# Shaping a nanobody against LptE

The starting design is a 116-residue nanobody that sits along a strand and adjoining loop of LptE, an LPS-assembly lipoprotein from a Gammaproteobacteria bacterium.

Target: MKPATAVRFATLLTLLVLLQGCGFHLRGSGESAANLPADISPLHIQGLDQRDFLRTELEYIFVNSGIQVTDNASEAASLLRIHSRQSDRRVLTVNNRGKVLEYELLETLSFELTDRAGNVRVPQQSLDLTQIYTYRGRQVLGGQREETYLREDMWRRMSDQILRRISAQLR

Starting binder: QLQLVESGGGLVQAGGSLRLSCTASGSTYFMGWFRQGPGKEREFVAVISGSGRYPYYVDSVKGRFTISRDNAKNTLYLQMNSLKSEDTAVYYCAALGPFSDWFDYWGKGTRVTVSS

In silico complex, binder last:
């Protein structure tokens, strides 16, 4: 093989690798975009139902970071396990007539990342988010819509934190 | 219709302890205790989440009262320690209404008298 041909082939391979990384960082976030090593792709997510909003958000954020997500564990190079997922709330204030005025919304879980052989890539760790919700003058149905909205925002923030912790620990 | 029945009230000396119970006729979400002292308005005492993991108390009872629940028995508890004469009241069990930010279900109350 001629030296000029080998240099062109190597240059083309390098460009292809760079293109894979760049195309998946179009979330409108510059310095906050995660860089994840390709060796965790495809990723299988375990411990969340298919209809779980958090599962959908995790798929979205990992795909946008250049990682393929598969529903088939046997195809996966890595396994993200979600443990102890809890959505809860507690009352912060109640008036003397028996009206709840403030809730604290709680989202907690733990997660870990392993490879196909079962080696730990990211050790199990806990994540918790809280959000105060003030229920003022709203009808019962309207309050349920606002709590749903806040929890979806919390799950988006959770997915982002999971990605960032994995990215930081895989460097 | 959800029914709430309190028990455990009585006469106790200041510094003493008393445990209130409230049995619900069905599943409940948030449950709480309220009280009404002689000549006073009803006041909030404590509330606990449906799971039993997240209690919240009015400041005057923190560290002295413990709210808990046993969901297998549909029963809410209030352990009252270091009782003071100002704790004298009728204590009401209450449950949050479905799709509501109001405690819509109330027991008839149990009387607690703290003698000095």
């Amino acid at each position: 093989m001629k030296p000029a041909t080998a240099v062109r082939f190597a240059t083309l391979l390098t460009l292809l690798v760079l293109l894979q990384g760049c195309g998946f960082h179009l979330r409108g976030s510059g310095e906050s975009a995660a860089n994840l090593p390709a060796d965790i792709s495809p990723l299988h997510i375990q411990g969340l139902d298919q209809r779980d909003f958090l599962r959908t958000e995790l798929e979205y954020i990992f795909v946008n970071s250049g990682i393929q997500v598969t529903d088939n564990a046997s195809e996966a190079a890595s396994l993200l396990r979600i443990h102890s997922r809890q959505s809860d709330r507690r009352v912060l204030t109640v008036n003397n007539r028996g009206k709840v005025l403030e809730y604290e919304l709680l989202e907690t879980l733990s997660f870990e990342l392993t490879d196909r052989a079962g080696n730990v890539r990211v050790p199990q760790q806990s994540l918790d988010l809280t959000q105060i919700y003030t229920y003022r003058g709203r009808q019962v149905l309207g309050g349920q819509r606002e709590e749903t909205y806040l929890r979806e925002d919390m799950w988006r923030r959770m997915s982002d934190q999971i990605l960032r912790r994995i990215s930081a620990q895989l460097r | 219709q959800l029914q709430l029945v309190e028990s455990g009230g009585g006469l106790v000396q200041a510094g003493g302890s008393l445990r209130l119970s409230c049995t619900a006729s069905g599943s409940t979400y948030f449950m709480g205790w309220f009280r009404q002292g002689p000549g006073k308005e009803r006041e909030f005492v404590a509330v606990i989440s449906g799971s039993g993991r997240y209690p919240y108390y009015v400041d005057s009872v923190k560290g002295r009262f413990t709210i808990s629940r046993d969901n297998a028995k549909n029963t809410l508890y209030l352990q009252m320690n270091s009782l003071k004469s100002e704790d004298t009241a009728v204590y009401y069990c209450a449950a949050l209404g479905p799709f509501s930010d109001w405690f819509d279900y109330w027991g008839k109350g149990t009387r607690v008298t703290v003698s000095s």

Numbering runs sequentially along each chain, without an antibody scheme. All structures and outcomes here are computed predictions, untested by experiment.

Binder Phe30, Val47, Tyr54 and Tyr56 cover the target strand from Asp88 to Leu92. Binder Phe34, Phe44, Asp101, Trp102 and Phe103 gather around target Val94 through Val100. Each variant mutates the baseline, the best binder so far.

## Variant 1

Q: With L96R, does the binder become less sticky toward the target?

A: Yes, it is predicted to be less sticky. Binder Leu96 only grazes target Val100 and Tyr103, yet arginine leaves no reliable pose. Its charge may sit poorly near target Arg89.

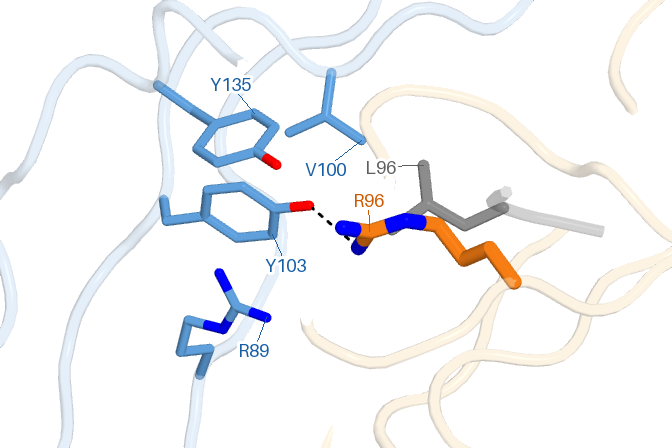
L96R beside target Arg89, Val100 and Tyr103, with the old side chain gray, the new orange and target residues blue. Only one of the repeated predictions is pictured each time, with dashes for its possible hydrogen bonds; the description keeps to bonds found in a majority of the models.

## Variant 2

Q: Do S49I and L96D improve or worsen binding?

A: They worsen predicted binding. Binder Ser49 and Leu96 touch the target only lightly, but the variant finds no convincing placement. Either added bulk or a partly buried charge could be responsible.

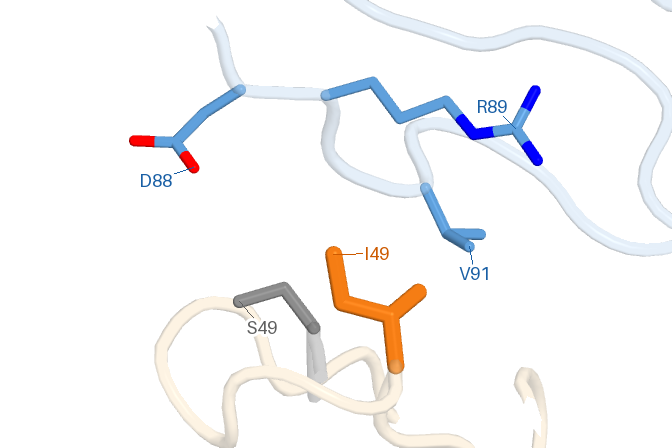
S49I beside target Asp88, Arg89 and Val91.

## Variant 3

Q: After D101L, how well does the nanobody bind?

A: About as well as before, by prediction. Leucine loses the salt bridge to target Lys99 but keeps the backbone hydrogen bond to Val100 and contact with Tyr135. The charge appears dispensable.

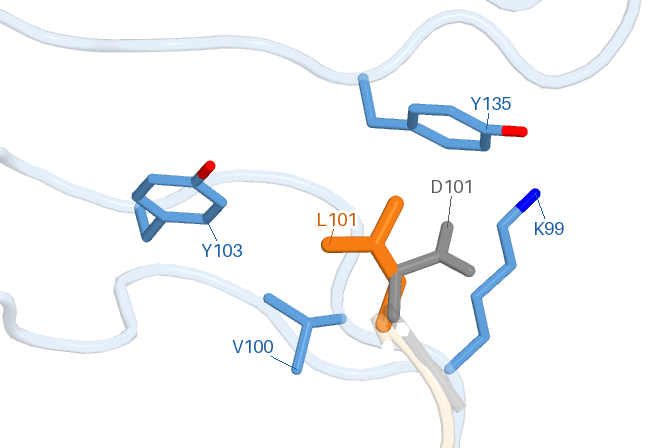
D101L among target Lys99, Val100, Tyr103 and Tyr135.

## Variant 4

Q: Does D101I make the binder less sticky?

A: No, it is modelled as about equally sticky. Isoleucine also keeps the backbone bond and rests against target Lys99 and Tyr135. A new salt bridge joins binder Arg53 to target Asp88, but the baseline stands.

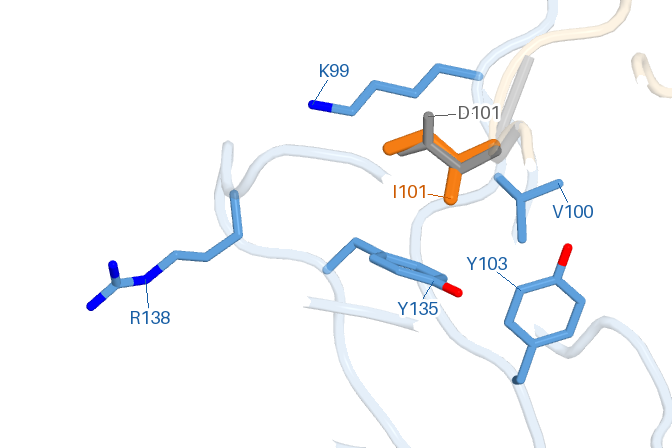
D101I near target Lys99, Val100 and Tyr135.

## Variant 5

Q: Do F30R and Y54R help or harm binding?

A: They are predicted to harm it. The original rings lie against the target strand, both touching Arg90, and with arginines no dependable pose emerges. Charge repulsion is plausible, though neither mutation is tested alone.

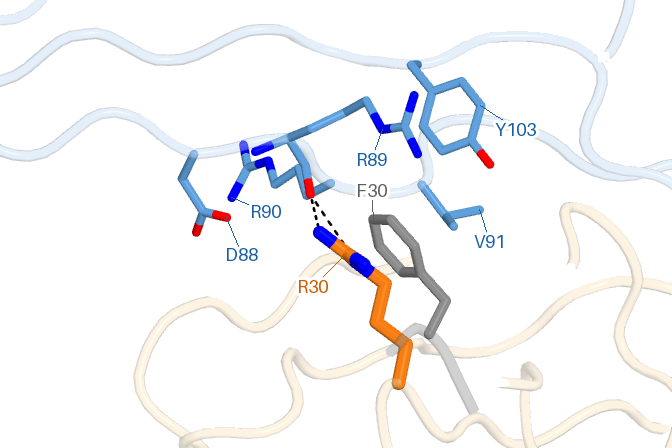
F30R beside target Arg89, Arg90, Val91 and Tyr103.

## Variant 6

Q: How does binding fare after F99R?

A: It is expected to stay about the same. Binder Phe99 skims target Val140 and Gln144. Arginine settles against Gln144 without evident benefit, so the starting design remains the baseline.

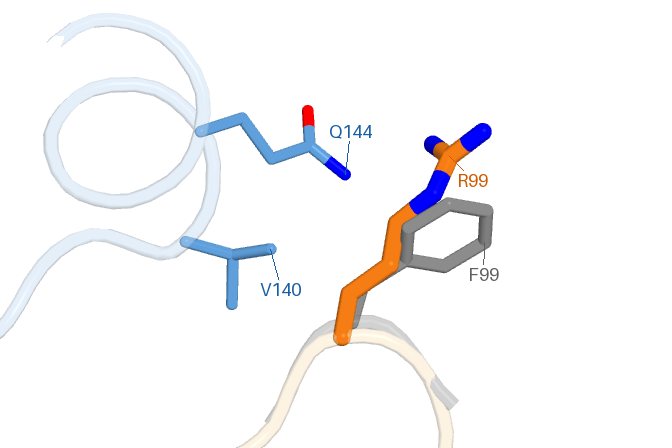
F99R near target Val140 and Gln144.

## Variant 7

Q: With F30N, is the binder less sticky?

A: No, it is predicted to be stickier. The ring's packing against target Arg89, Arg90, Val91 and Tyr103 gives way to a hydrogen bond with the Arg89 backbone. Binder Ser49 and Gly50 also gain hydrogen bonds to target Asp88, suggesting a better polar fit along the strand. N30F is carried forward.

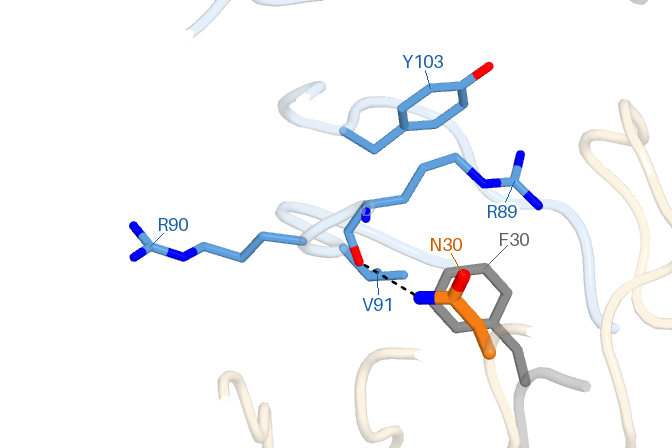
F30N against target Arg89, Arg90, Val91 and Tyr103.

## Variant 8

Q: Do T28S and N30A improve or worsen binding?

A: They greatly worsen computed binding. Binder position 28 makes no lasting contact either way. Ala30 loses the bond to target Arg89 and merely brushes Val91, while binder Gly50 releases target Asp88. Position 30 is therefore the likelier cause.

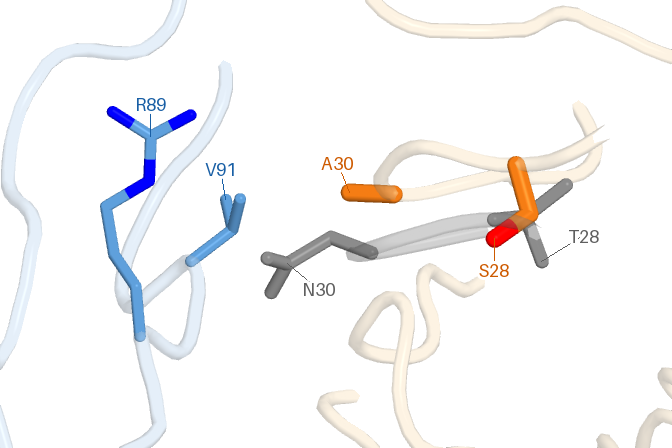
N30A and T28S with target Arg89 and Val91.

## Variant 9

Q: After L96F, how well does the nanobody bind?

A: Predicted binding is much as before. Binder Leu96 now contacts target Arg89 and Val100, whereas phenylalanine keeps only Arg89. New packing elsewhere may offset lost backbone hydrogen bonds to target Asn96 and Val100. The baseline keeps leucine.

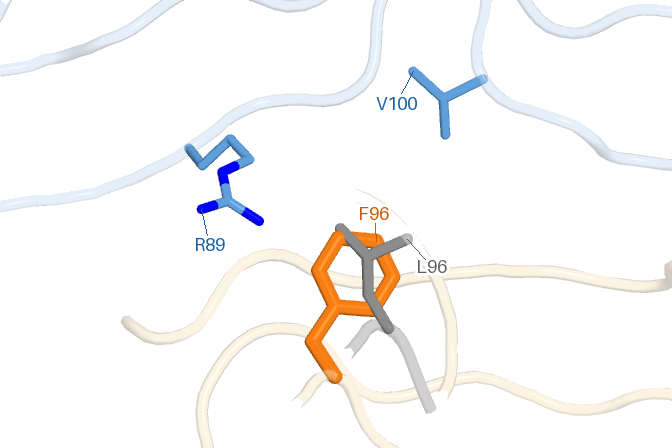
L96F beside target Arg89 and Val100.

## Variant 10

Q: Do N30W and L96E make the binder less sticky?

A: Yes, far less sticky in the prediction, with no credible pose. Tryptophan may crowd the spot where binder Asn30 bonds to target Arg89, and glutamate would bring charge beside the target's nonpolar Val100.

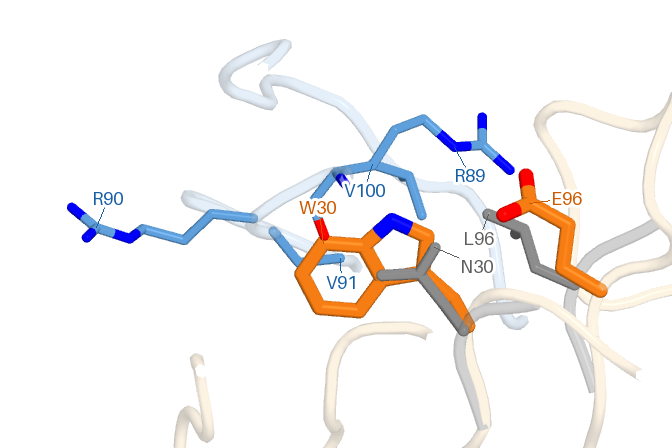
N30W and L96E laid onto the earlier pose, with target Arg89, Arg90, Val91 and Val100.

## Variant 11

Q: Do N30Y and G50W strengthen or weaken binding?

A: They sharply weaken modelled binding. Binder Tyr30 bonds to the backbone of target Val91 instead of Arg89, and Trp50 finds no stable partner. Binder positions 49 to 51 all lose their hydrogen bonds to target Asp88, which probably outweighs the added packing.

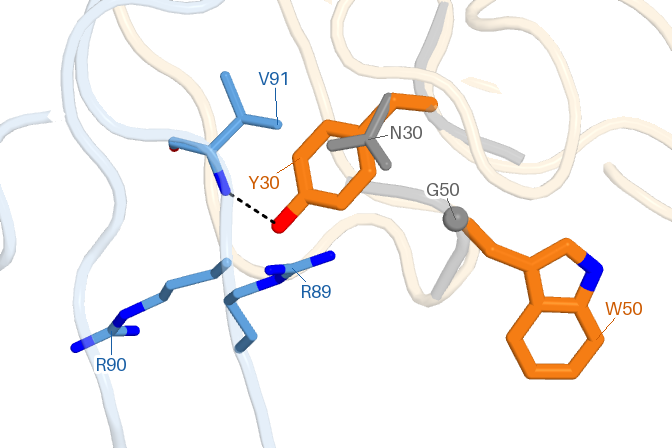
N30Y and G50W near target Arg89, Arg90 and Val91, with the old binder laid onto the new pose.

## Variant 12

Q: After D101L and W102Q, how well does the nanobody bind?

A: It is expected to bind better. Binder Leu101 gives up the salt bridge, keeps its backbone bond and nestles against target Val100, Tyr103 and Gly143. Binder Gln102 replaces tryptophan's loop packing with hydrogen bonds to the backbone of target Arg97 and Gly98. D101L alone is neutral on the starting design, which hints at glutamine, but the baselines differ. Both mutations are kept.

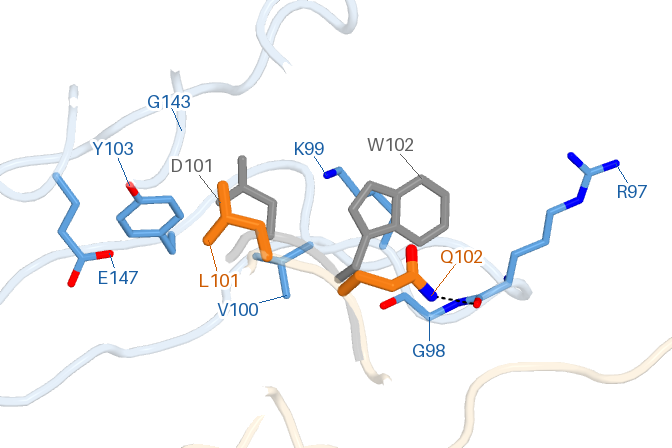
D101L and W102Q among target Arg97, Gly98, Val100, Tyr103 and Gly143.

## Variant 13

Q: With L96F and L101V, does the binder become less sticky?

A: No, it is computed to be stickier. Binder Phe96 reaches target Arg89 as well as Val100. Binder Val101 retains only its contact with target Tyr103, while neighbouring Gln102 now bonds to the target's Val100 backbone. Since L96F alone is neutral earlier, the gain may depend on how these neighbours fit together. Both mutations join the baseline.

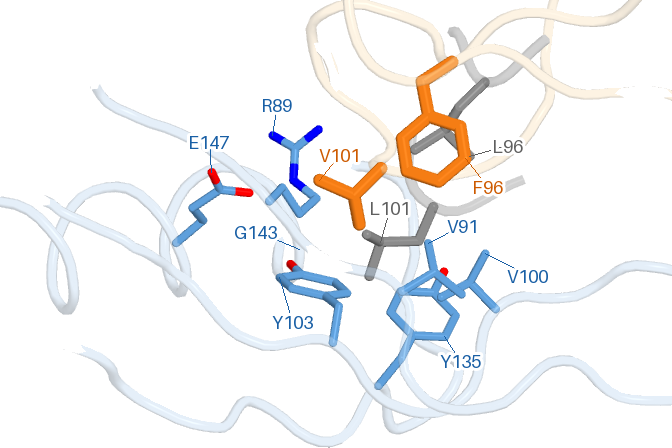
L101V and L96F near target Arg89, Val100 and Tyr103.

## Variant 14

Q: Does N30F improve or worsen binding?

A: It makes predicted binding far worse. Phenylalanine cannot reproduce asparagine's hydrogen bonds to target Arg89, and no trustworthy pose remains. The starting design accommodates this ring, so the interface seems to have grown dependent on binder Asn30.

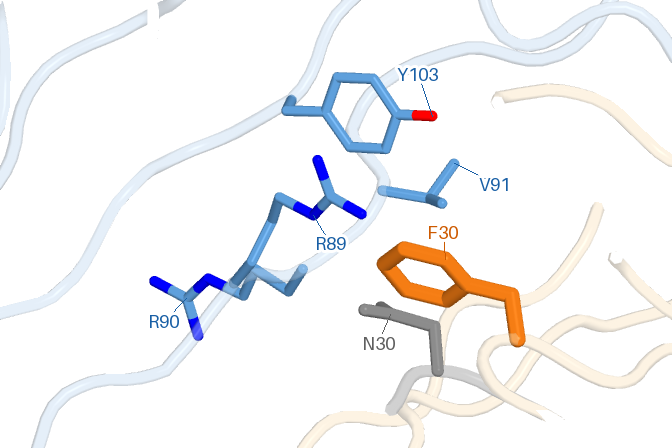
N30F beside target Arg89, Arg90, Val91 and Tyr103.

## Variant 15

Q: How well does the nanobody bind after S51N?

A: Less well, by prediction. Asparagine preserves serine's hydrogen bonding to target Asp88 and also presses against it, while binder Tyr54 loses its contact there. This small exchange does not clearly explain the decline.

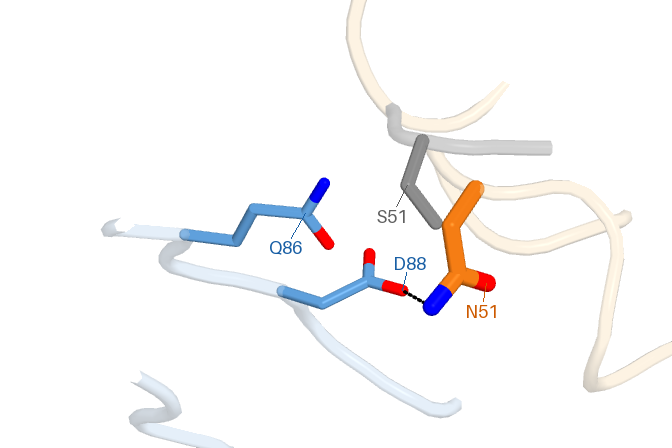
S51N beside target Gln86 and Asp88.

## Variant 16

Q: With V47G and Y54R, is the binder less sticky?

A: Yes, it is predicted to be far less sticky, and its placement becomes uncertain. Glycine removes the side chain that meets target Val91, and arginine replaces the ring lying against target Asp88, Arg90 and Leu106. Lost packing, repulsion or both may contribute.

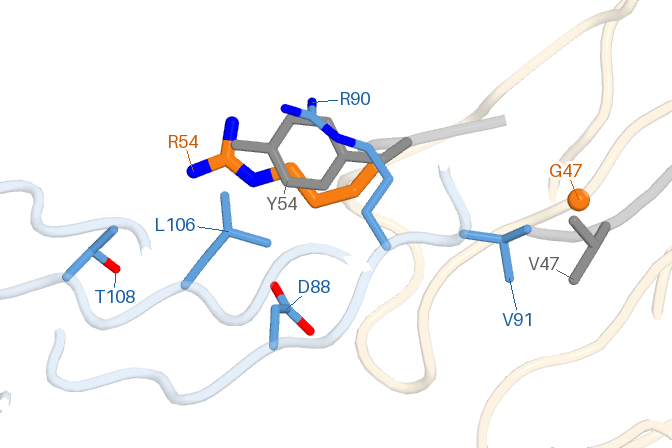
Y54R and V47G among target Asp88, Arg90, Val91 and Leu106.

## What this target wants

The best design is variant 13, carrying F30N, L96F, D101V and W102Q. It is predicted to bind far better than the start, with moderate confidence in its interface.

Final binder: QLQLVESGGGLVQAGGSLRLSCTASGSTYNMGWFRQGPGKEREFVAVISGSGRYPYYVDSVKGRFTISRDNAKNTLYLQMNSLKSEDTAVYYCAAFGPFSVQFDYWGKGTRVTVSS

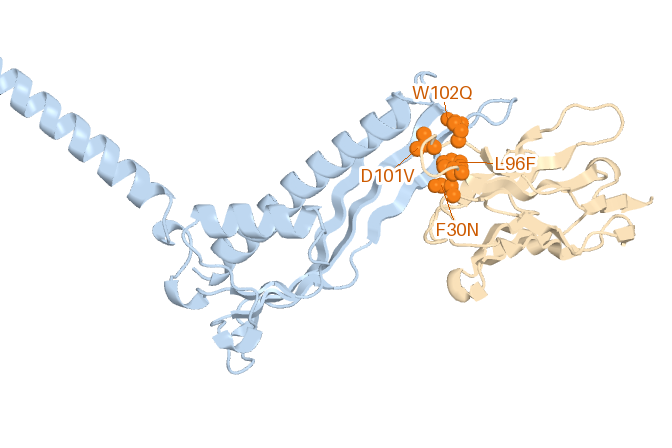
The final complex, with the target pale blue, the binder pale orange and the mutated side chains as orange spheres.

The predictions favor compact hydrogen-bonding residues along the target strand: binder Asn30 against target Arg89, and binder Ser49, Gly50 and Ser51 around target Asp88. Beside them, the binder's nonpolar Val47 and aromatic Phe44, Tyr54 and Tyr56 cover the strand through Val94.

Around target Val100 and Tyr103, they favor hydrophobic side chains at binder positions 96 and 101, combined with a glutamine at 102 that bonds to the loop backbone. The salt bridge to target Lys99 appears optional.

The predictions argue against charge at binder position 96, replacing Asn30, and asparagine at 51. Bulk at 49 or 50, glycine at 47 and arginine at 54 also look risky, although that evidence comes only from paired mutations.